# Designing a minibinder against SkfE

The target was the SkfA peptide export ATP-binding protein SkfE, from Bacillaceae.

Target sequence: MEQIVKFNHVTKKYKNITAINDLSFSIDSNDIVGLLGPNGAGKTTIIKLIATLTYPTNGEIYINGKVNKKKNPIISCIMEGNRSLYWKLTVKENIEFLLTLKGTDYKAKREKIEELLQEFNLISKVNELVQNLSRGMQQKLSILIALLEDSQIILLDEPTLGLDVSTLRDLEVLLPKIPSKMNKSLLITSHDMRFVEKVCNKIMVIQKGQLITEKDTDEFKNIIDTKSGTIKVKDFGGLDKELNEHKLSYEYEKETINISFESLSQFMDVLNICKDRGEIIEFNYGQLKFEDLFLEMIK

Starting binder sequence: MSEEEERDVIRRIEDRTKEVLRRLGVKFSSVEAELLPYGVYDDGDDRYVNAYVHITTELEDDDDDDDDIEEINVYLQLKLN

A model of the two together, with the target as the first chain:
């Protein structure tokens, strides 16, 4: 895969704060990369560095990668908020204005514009003033315009902030199709773990300006699919000894067993042990959630 | 890139923005462009500019006292050729 963005030991300092600390990573062509982290972790600073809105204090940023060296990609960026739309123009006029300003021939893209307006549920609003759109519709319009630009990578800074459920559902269906349909890469910063899980194929977790982990989304899903459960049991004696003989990953405290296992059969074996050695009061069988794993990683 | 060439690129971006605004009938009080890091660069075949454009829309100029002022900030990566 061709690298479109590469950070090589990048540090960004502001007076008394190190916002990014020795960060290295890459974004490949046709990837949708989710950048996760708590507020203040450096997500917006990374967006600004890629978009060339600020300079690194140390290290290098390569756009269009050493592998190709022939081109710098055109970059589209949507920063948190919707200041890039002109509220006193219609949807149609904003598309024409912003694409023309950015050097994209909107007349050559009329069919694609209509297709995206339809897919984003904005076709009925084409003659509405942007100021009359909901916040969710305004955000969809900003994203739609960015998709129409002649960029190879689109940077979306907290694109889900303040969106309603219907808008989130629309984006969850549409954005995953962009790499193959439009030959573009996306970088998305977000706090919305469900959105990132559904949209991104690669996930980066940062904290305090440092990369904690970088995995394909499927690798994260495999970790999340690790099954866990709890069994509340009144021990008649010998429960701990028998559980240890099964070499299970468990924690037993105050009549409660917390256990990780790979199958229902394995969970049932533990239940049978508890039944033989005590009185089962209650139990549950459940999976880790993506959010729970994320919170464990940044603690 | 020379200081003179930078000013010429900035002026071209501002003039282009003003022309589009006038075409749409939008009144404005200012259009100010700023070249960003890597401001003008090329990829061997084409030349590009990386700029931030700050647009302030004009107030209503009739006698009404409440006019909308809107500041629009646009990040541009634009082909110069």
């Amino acid at each position: 895969m061709e690298q479109i963005v590469k950070f090589n030991h990048v540090t960004k300092k502001y007076k008394n704060i190190t916002a990014i600390n020795d960060l290295s990573f890459s974004i490949d062509s046709n990837d949708i990369v989710g950048l996760l982290g708590p507020n203040g972790a450096g997500k917006t600073t990374i967006i600004k560095l890629i978009a060339t809105l600020t300079y690194p204090t140390n290290g290098e940023i390569y756009i269009n990668g050493k592998v190709n060296k022939k081109k710098n990609p055109i970059i589209s960026c949507i920063m948190e908020g919707n200041r890039s739309l002109y509220w006193k123009l219609t949807v149609k006029e904003n598309i024409e204005f912003l694409l023309t300003l950015k050097g994209t021939d909107y007349k050559a893209k009329r069919e694609k514009i209509e297709e995206l307006l339809q897919e984003f549920n904005l076709i009925s609003k084409v003659n509405e003033l942007v100021q009359n759109l909901s916040r969710g519709m305004q955000q969809k319009l900003s994203i739609l315009i960015a998709l129409l630009e002649d960029s190879q990578i689109i940077l979306l800074d907290e694109p889900t902030l303040g969106l309603d459920v219907s808008t989130l559902r629309d984006l969850e269906v549409l954005l995953p199709k962009i790499p193959s349909k439009m030959n573009k890469s996306l970088l998305i910063t977000s706090h919305d773990m469900r959105f990132v899980e559904k949209v991104c194929n690669k996930i980066m977790v940062i904290q305090k300006g440092q990369l904690i982990t970088e995995k394909d989304t499927d690798e994260f899903k495999n970790i999340i699919d690790t099954k866990s459960g709890t069994i509340k049991v009144k021990d008649f004696g010998g429960l701990d000894k028998e559980l240890n003989e099964h070499k299970l990953s468990y924690e037993y405290e105050k009549e409660t067993i917390n256990i990780s296992f790979e199958s229902l059969s394995q969970f049932m074996d533990v239940l049978n042990i508890c039944k033989d050695r005590g009185e089962i009061i209650e139990f549950n069988y459940g999976q880790l959630k993506f959010e729970d794993l994320f919170l464990e990683m940044i603690k | 890139m020379s200081e003179e060439e930078e000013r010429d690129v900035i002026r071209r971006i501002e003039d282009r923005t003003k022309e589009v605004l006038r075409r749409l009938g939008v009144k404005f009080s200012s259009v100010e462009a700023e070249l960003l890091p890597y401001g003008v660069y090329d990829d061997g075949d084409d030349r590009y500019v990386n700029a931030y454009v700050h647009i302030t829309t004009e107030l209503e100029d009739d006698d009404d006292d409440d006019d909308d002022i809107e500041e629009i900030n646009v990040y541009l990566q634009l082909k110069l050729n």

All structures and binding outcomes here were predicted by computer, and none was measured in an assay.

1. With R16->Y and L76->R, the predicted complex was looser than with the starting design. Binder R16, in helix 1, had hydrogen-bonded to the backbone of target T100, while binder L76, in strand 4, had rested against target L101 and K102. The mutant could not be placed reliably, so its contacts were unknown. A charged arginine beside a leucine and a lysine was plausibly a poor fit, although either mutation could have been responsible.

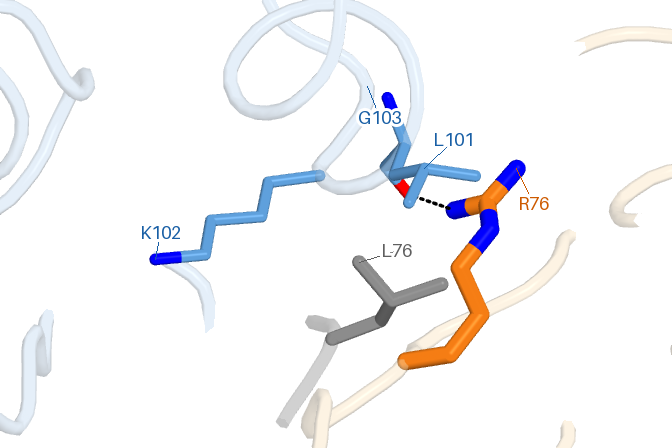
L76->R is shown near target L101, K102 and G103, with the old side chain gray, the new one orange and target residues blue. Each close-up shows one of several predicted models, with close polar atoms joined by dashes; the text counts only contacts that most of the models share.

2. After R16->K and E70->L, predicted affinity stood below that of the starting design, still the best so far. Binder E70, in strand 4, had lain against target Y86 and W87 and hydrogen-bonded to the W87 backbone. A leucine side chain cannot form such a bond, and lysine keeps the charge of R16 but not its broad hydrogen-bonding group. No dependable pose emerged to show which loss mattered.

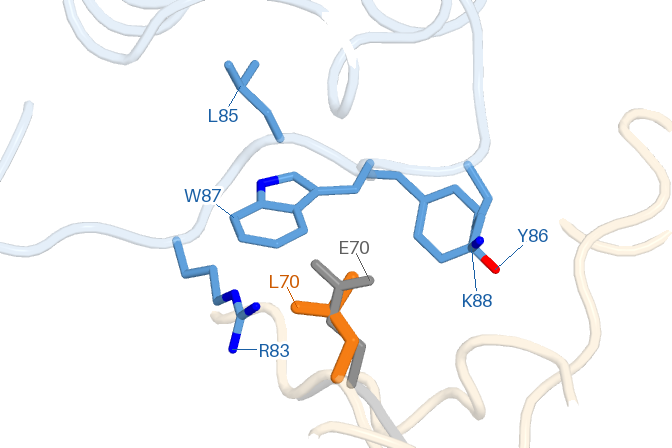
E70->L is shown with target R83, L85, Y86, W87 and K88.

3. The binder carrying Y41->A and Y52->E was predicted to underperform the best design so far. Binder Y41, in strand 2, had only grazed target N72 and P73, and binder Y52, in strand 3, had made no lasting contact. The mutant's placement was uncertain, and such sparse contacts did not explain the decline.

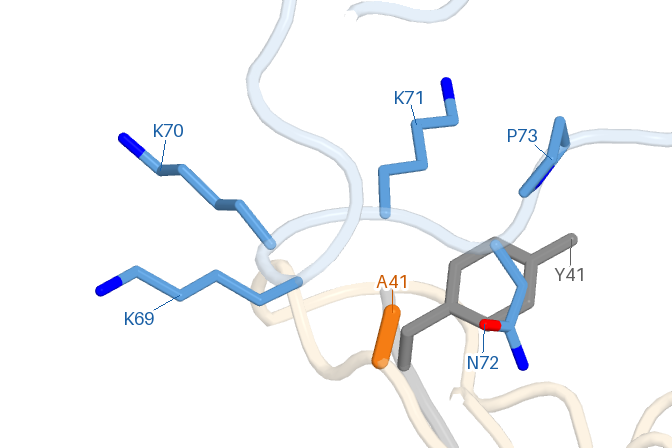
Y41->A is shown beside the target loop from K69 to P73.

4. In the mutant with V74->P and L78->R, modelled recognition of the target was poorer than in the best design so far. Both positions lay in binder strand 4, where V74 had contacted target L98 and L101, and L78 had leaned on target K102. The mutant had no trustworthy pose. Proline tends to disrupt strands and arginine could have repelled K102, so either was a plausible cause.

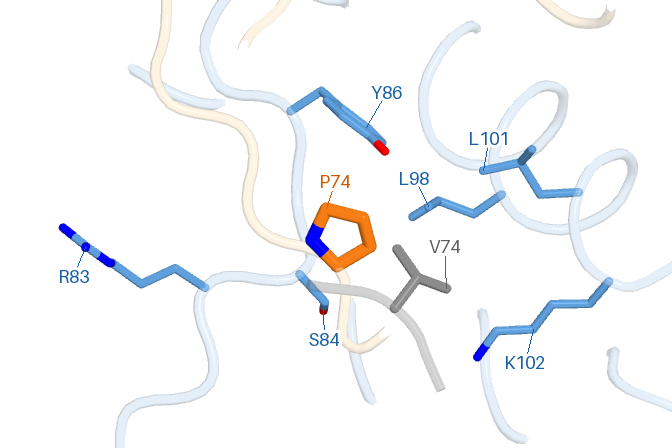
V74->P is shown with target residues including L98, L101 and K102.

5. Together, I55->F and E70->M seemed to hurt predicted binding. Binder I55, in strand 3, had just brushed target F97, and phenylalanine added bulk there. Methionine, like leucine before it, removed the polar end of binder E70, which had bonded to the target W87 backbone. This suggested a need for hydrogen bonding at position 70, though the mutant's binding mode was unresolved and neither mutation was tested alone.

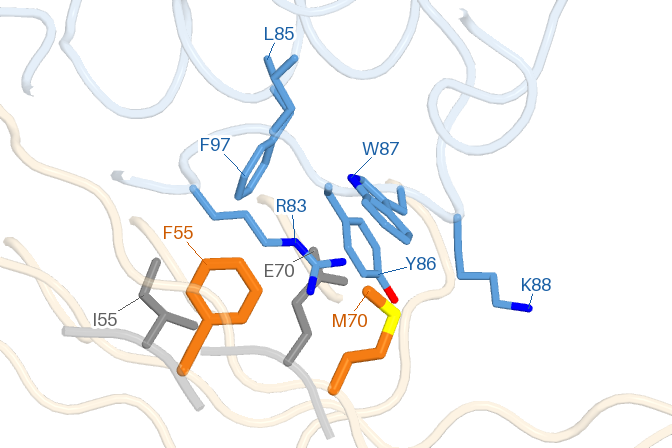
E70->M and I55->F are shown with target residues including Y86, W87 and F97.

6. The V20->F and Y38->D form of the binder was expected to grip the target less tightly. Binder V20, in helix 1, had sat against target F97 and T100, and binder Y38, in a loop, against target T52. No reliable arrangement was found for the mutant. Phenylalanine may have crowded the helix contact, or aspartate may have offered too little surface to replace a ring.

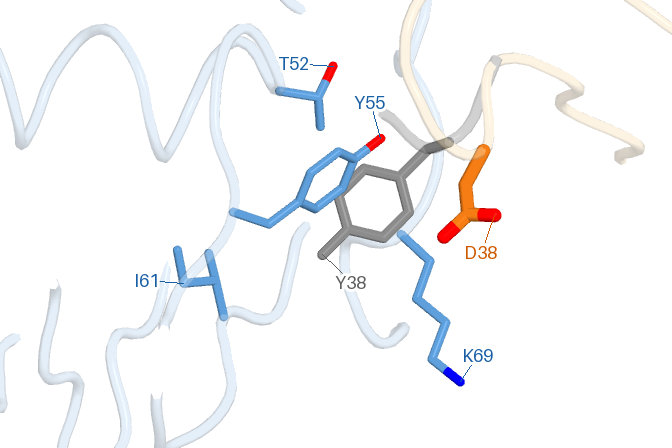
Y38->D is shown with target T52, Y55, I61 and K69.

7. With V74->L and Y75->E, the complex was likely looser than with the best design so far. In binder strand 4, V74 had touched target L98 and L101, while Y75 had covered target A51 and L53 and hydrogen-bonded to the A51 backbone. The new contacts could not be determined with confidence. Leucine, like proline, lacks the strand-favoring beta branch of valine, which may have mattered, but the effect of the glutamate could not be separated out.

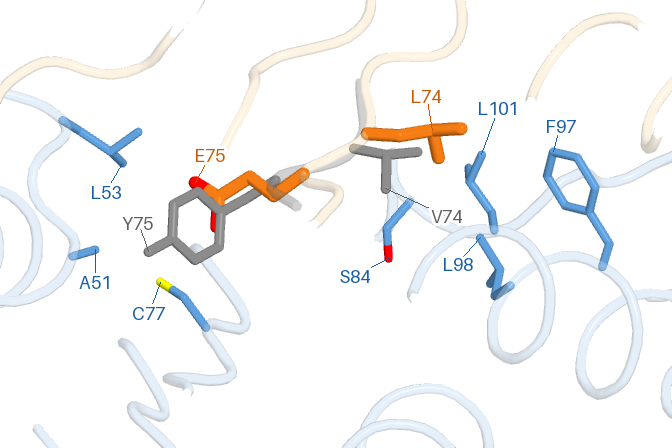
Y75->E and V74->L are laid onto the earlier design's pose, with target residues including A51, L53, L98 and L101.

8. After L24->Y and Y52->L, predicted affinity stood far above that of the best design so far, and both mutations were carried forward. In binder helix 1, L24 had touched target F97, whereas Y24 reached both E96 and F97. Binder position 52 made no lasting contact before or after. Binder V20 also gained target L101, binder V26 gained F97, and binder N73 hydrogen-bonded to target N82. Some contacts disappeared, including the salt bridge from binder D68 to target K88. Broader coverage of the target helix offered a reasonable explanation, although L52 could have contributed through the binder's own fold.

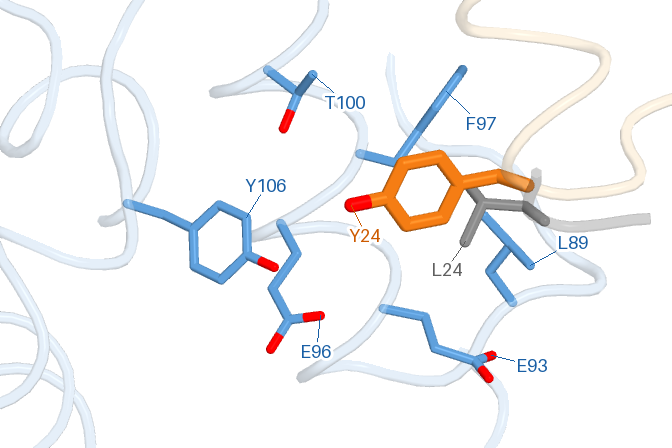
L24->Y is shown with target residues including E93, E96, F97 and T100.

9. The binder carrying Y41->L and Y75->E was predicted to fall far short of the best design so far. In that design, binder Y41 had lain against target N72 and hydrogen-bonded to it, while binder Y75 had bonded to target T52 and contacted target I75. The mutant could not be positioned with confidence. Glutamate at 75 had now appeared in two weaker mutants, but its companion mutations left its role unproven.

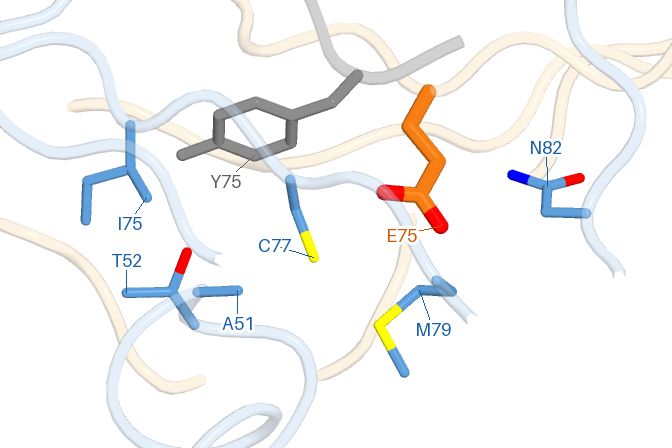
Y75->E is shown with target residues including A51, T52 and I75.

10. In the mutant with Y41->E and E70->Q, predicted recognition improved over the best design so far, and both mutations were kept. Binder E41 gave up the tyrosine's contacts with target N72 and only skimmed target K69. Binder E70 had by then been resting on target R83, whereas Q70 lay against Y86 and W87 and hydrogen-bonded to the backbone of L85 and W87. An amide can both donate and accept hydrogen bonds, which probably suited this exposed backbone. Binder E58 and L59 also gained contacts with Y86, and binder Y24 bonded to target T100. The contacts pointed toward Q70, without isolating it.

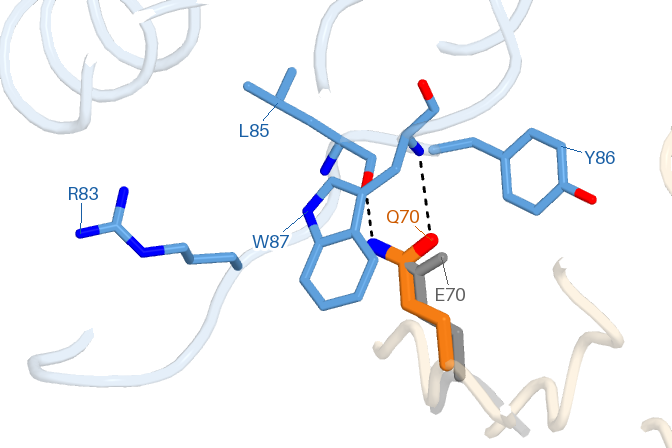
E70->Q is shown with target R83, L85, Y86 and W87.

11. Together, L59->Y and I72->S seemed to hurt predicted binding severely. Binder L59, in a loop, had spanned target Y86, W87 and K88, but Y59 retained only W87 and K88. In strand 4, binder I72 had nestled against target S84 and Y86, and S72 replaced that packing with a hydrogen bond to Y86. The backbone bond from binder E58 to Y86 also vanished. Both mutations removed nonpolar cover from Y86, for which the new bond apparently could not compensate.

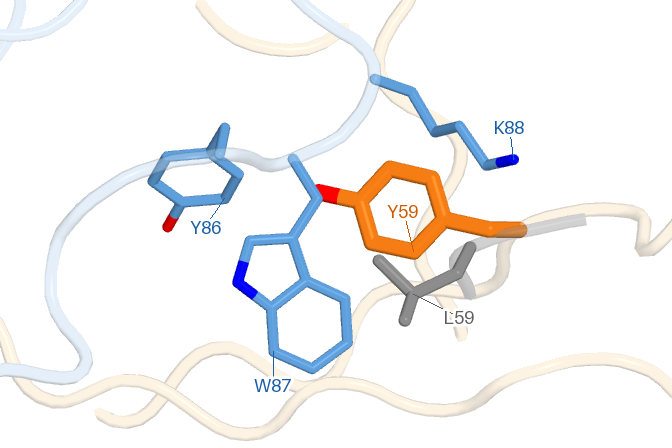
L59->Y is shown with target Y86, W87 and K88.

12. The Q70->N and I72->Y form was expected to grip the target much less tightly than the best design so far. Binder N70 held no stable contact, probably because its shorter side chain could not reach the target L85 and W87 backbone. Binder Y72 touched target R83 and Y86 instead of S84 and Y86. The bonds from binder E58 to Y86 and from binder Y24 to target T100 were lost too. Insufficient reach at 70, excess bulk at 72, or both could have unsettled the interface.

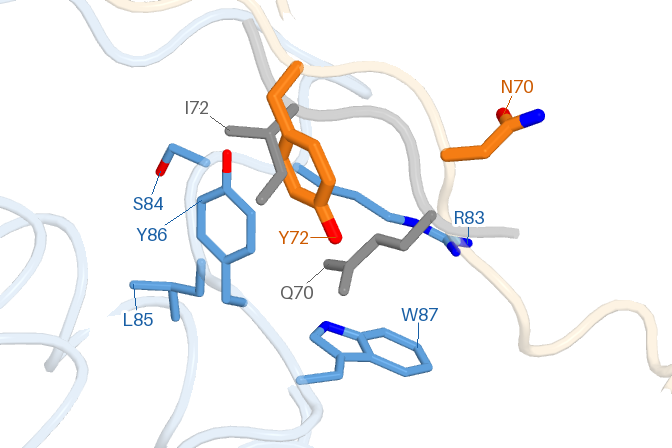
I72->Y and Q70->N are shown with the target loop from R83 to W87.

13. With I72->L and Q77->H, the predicted complex was tighter than with the best design so far, and both mutations were retained. Binder L72 preserved the contacts with target S84 and Y86, consistent with a preference for a medium-sized aliphatic side chain over serine or tyrosine. Further along strand 4, binder Q77 had touched target K71, whereas H77 touched N72. Elsewhere, binder Y38 formed a backbone hydrogen bond with target Y55, binder N50 bonded to target T52, and binder Y75 settled on target L53. The gain may have come from better seating on that loop, and neither mutation could be credited alone.

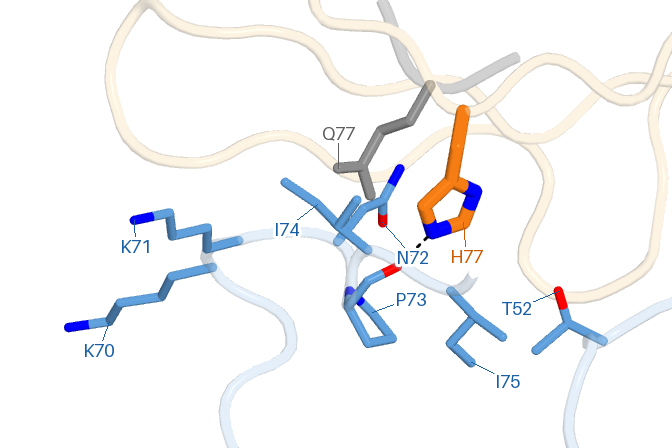
Q77->H is shown with target T52 and the stretch from K70 to I75.

14. After T57->S and Y75->D, predicted affinity stood about level with that of the best design so far, which was therefore kept. In strand 3, binder S57 maintained the threonine's contact with target Y86 and added a hydrogen bond to it. Binder D75 only brushed target L53 and K102, where the tyrosine had rested on L53, and binder N73 lost its backbone pairing with target R83. Either these changes mattered little or they offset one another.

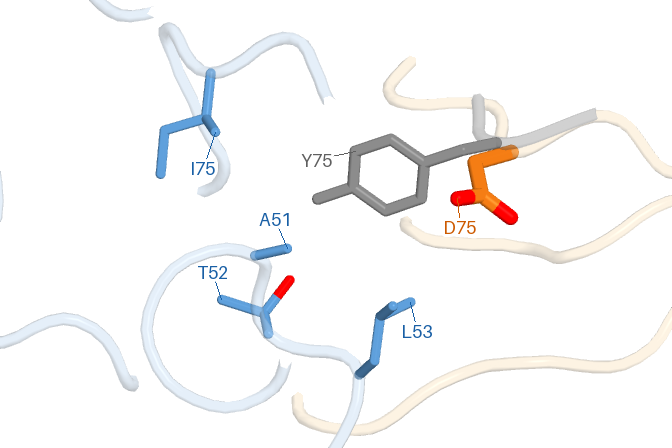
Y75->D is shown with target A51, T52, L53 and I75.

15. The binder carrying N50->H and Y75->D was predicted to perform much like the best design so far, and was not adopted. In strand 3, binder H50 traded a hydrogen bond to target T52 for packing against it, and binder D75 again made only glancing contacts. Binder L72 gained target F97, while binder T17 lost L101 and binder Y24 lost T100. The ring at 75 thus appeared dispensable in this background, and negative charge alone seemed unlikely to explain the earlier glutamate results.

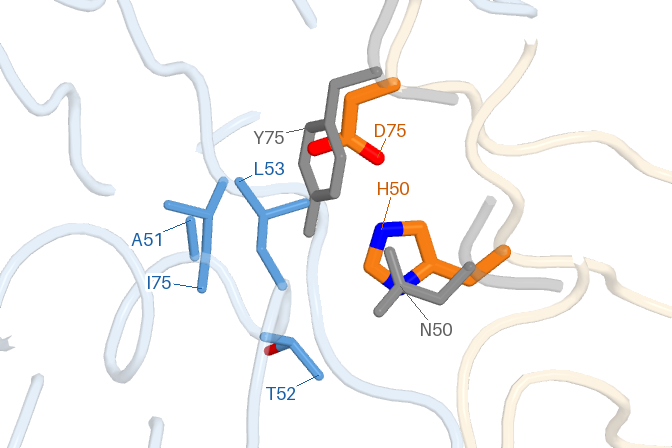
Y75->D and N50->H are shown with target A51, T52, L53 and I75.

16. In the mutant with T17->I and T57->S, modelled recognition was poorer than in the best design so far. Binder I17, in helix 1, still touched target L101, and binder S57 still touched target Y86. However, binder R16 lost its hydrogen bonds to the backbone of target T100 and L101, and binder Y24 lost its bond to T100. Since S57 had been tolerated in mutant 14, the larger isoleucine may have nudged the helix, although no mutant isolated it.

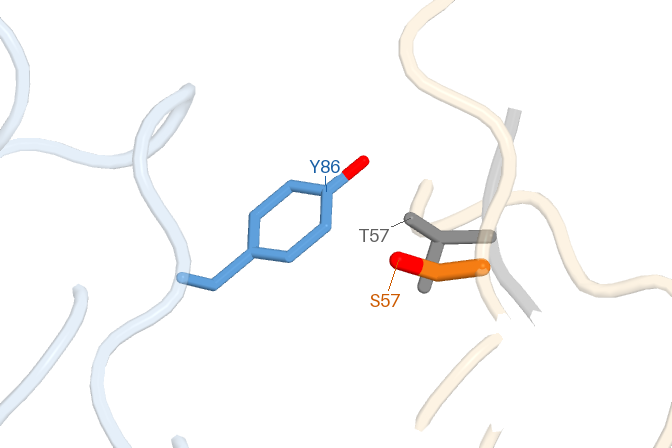
T57->S is shown with target Y86.

The best design overall was mutant 13, which combined L24->Y, Y41->E, Y52->L, E70->Q, I72->L and Q77->H. It had a confidently modelled interface and was predicted to bind far better than the starting design.

Final binder sequence: MSEEEERDVIRRIEDRTKEVLRRYGVKFSSVEAELLPYGVEDDGDDRYVNALVHITTELEDDDDDDDDIQELNVYLHLKLN

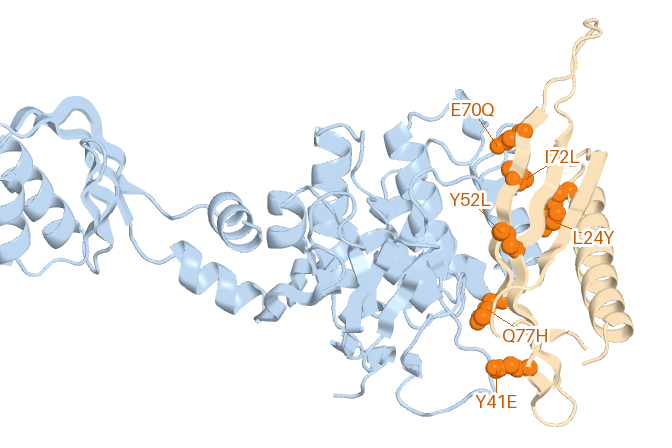
The whole final complex is shown with the target pale blue, the binder pale orange and side chains that differ from the start as orange spheres.

Because mutations came in pairs, the preferences at single positions remained inferences. On the target helix from E96 to K102, the predictions favored nonpolar cover from binder V20, L21, V26, V74, L76 and L78, together with a tyrosine at 24, a threonine at 17 and an arginine at 16 to bond with the backbone. On the target loop from R83 to K88, they favored surrounding Y86 with leucines at binder 59 and 72 and a small hydroxyl side chain at 57, with glutamine at 70 reaching the backbone. Binder L36, P37 and Y38 covered target T52 to Y55, while binder 50 and 75 tolerated some change.

The predictions argued against shortening binder 70 or making it nonpolar, placing serine or tyrosine at 72, and enlarging 17, 20 or 59. They also disfavored mutants that replaced R16 or V74, put arginine near target K102, or carried aspartate at binder 38 or glutamate at 75. Overall, they favored closely fitted nonpolar side chains around target Y86, F97 and L101, flanked by polar groups long enough to reach the target's backbone.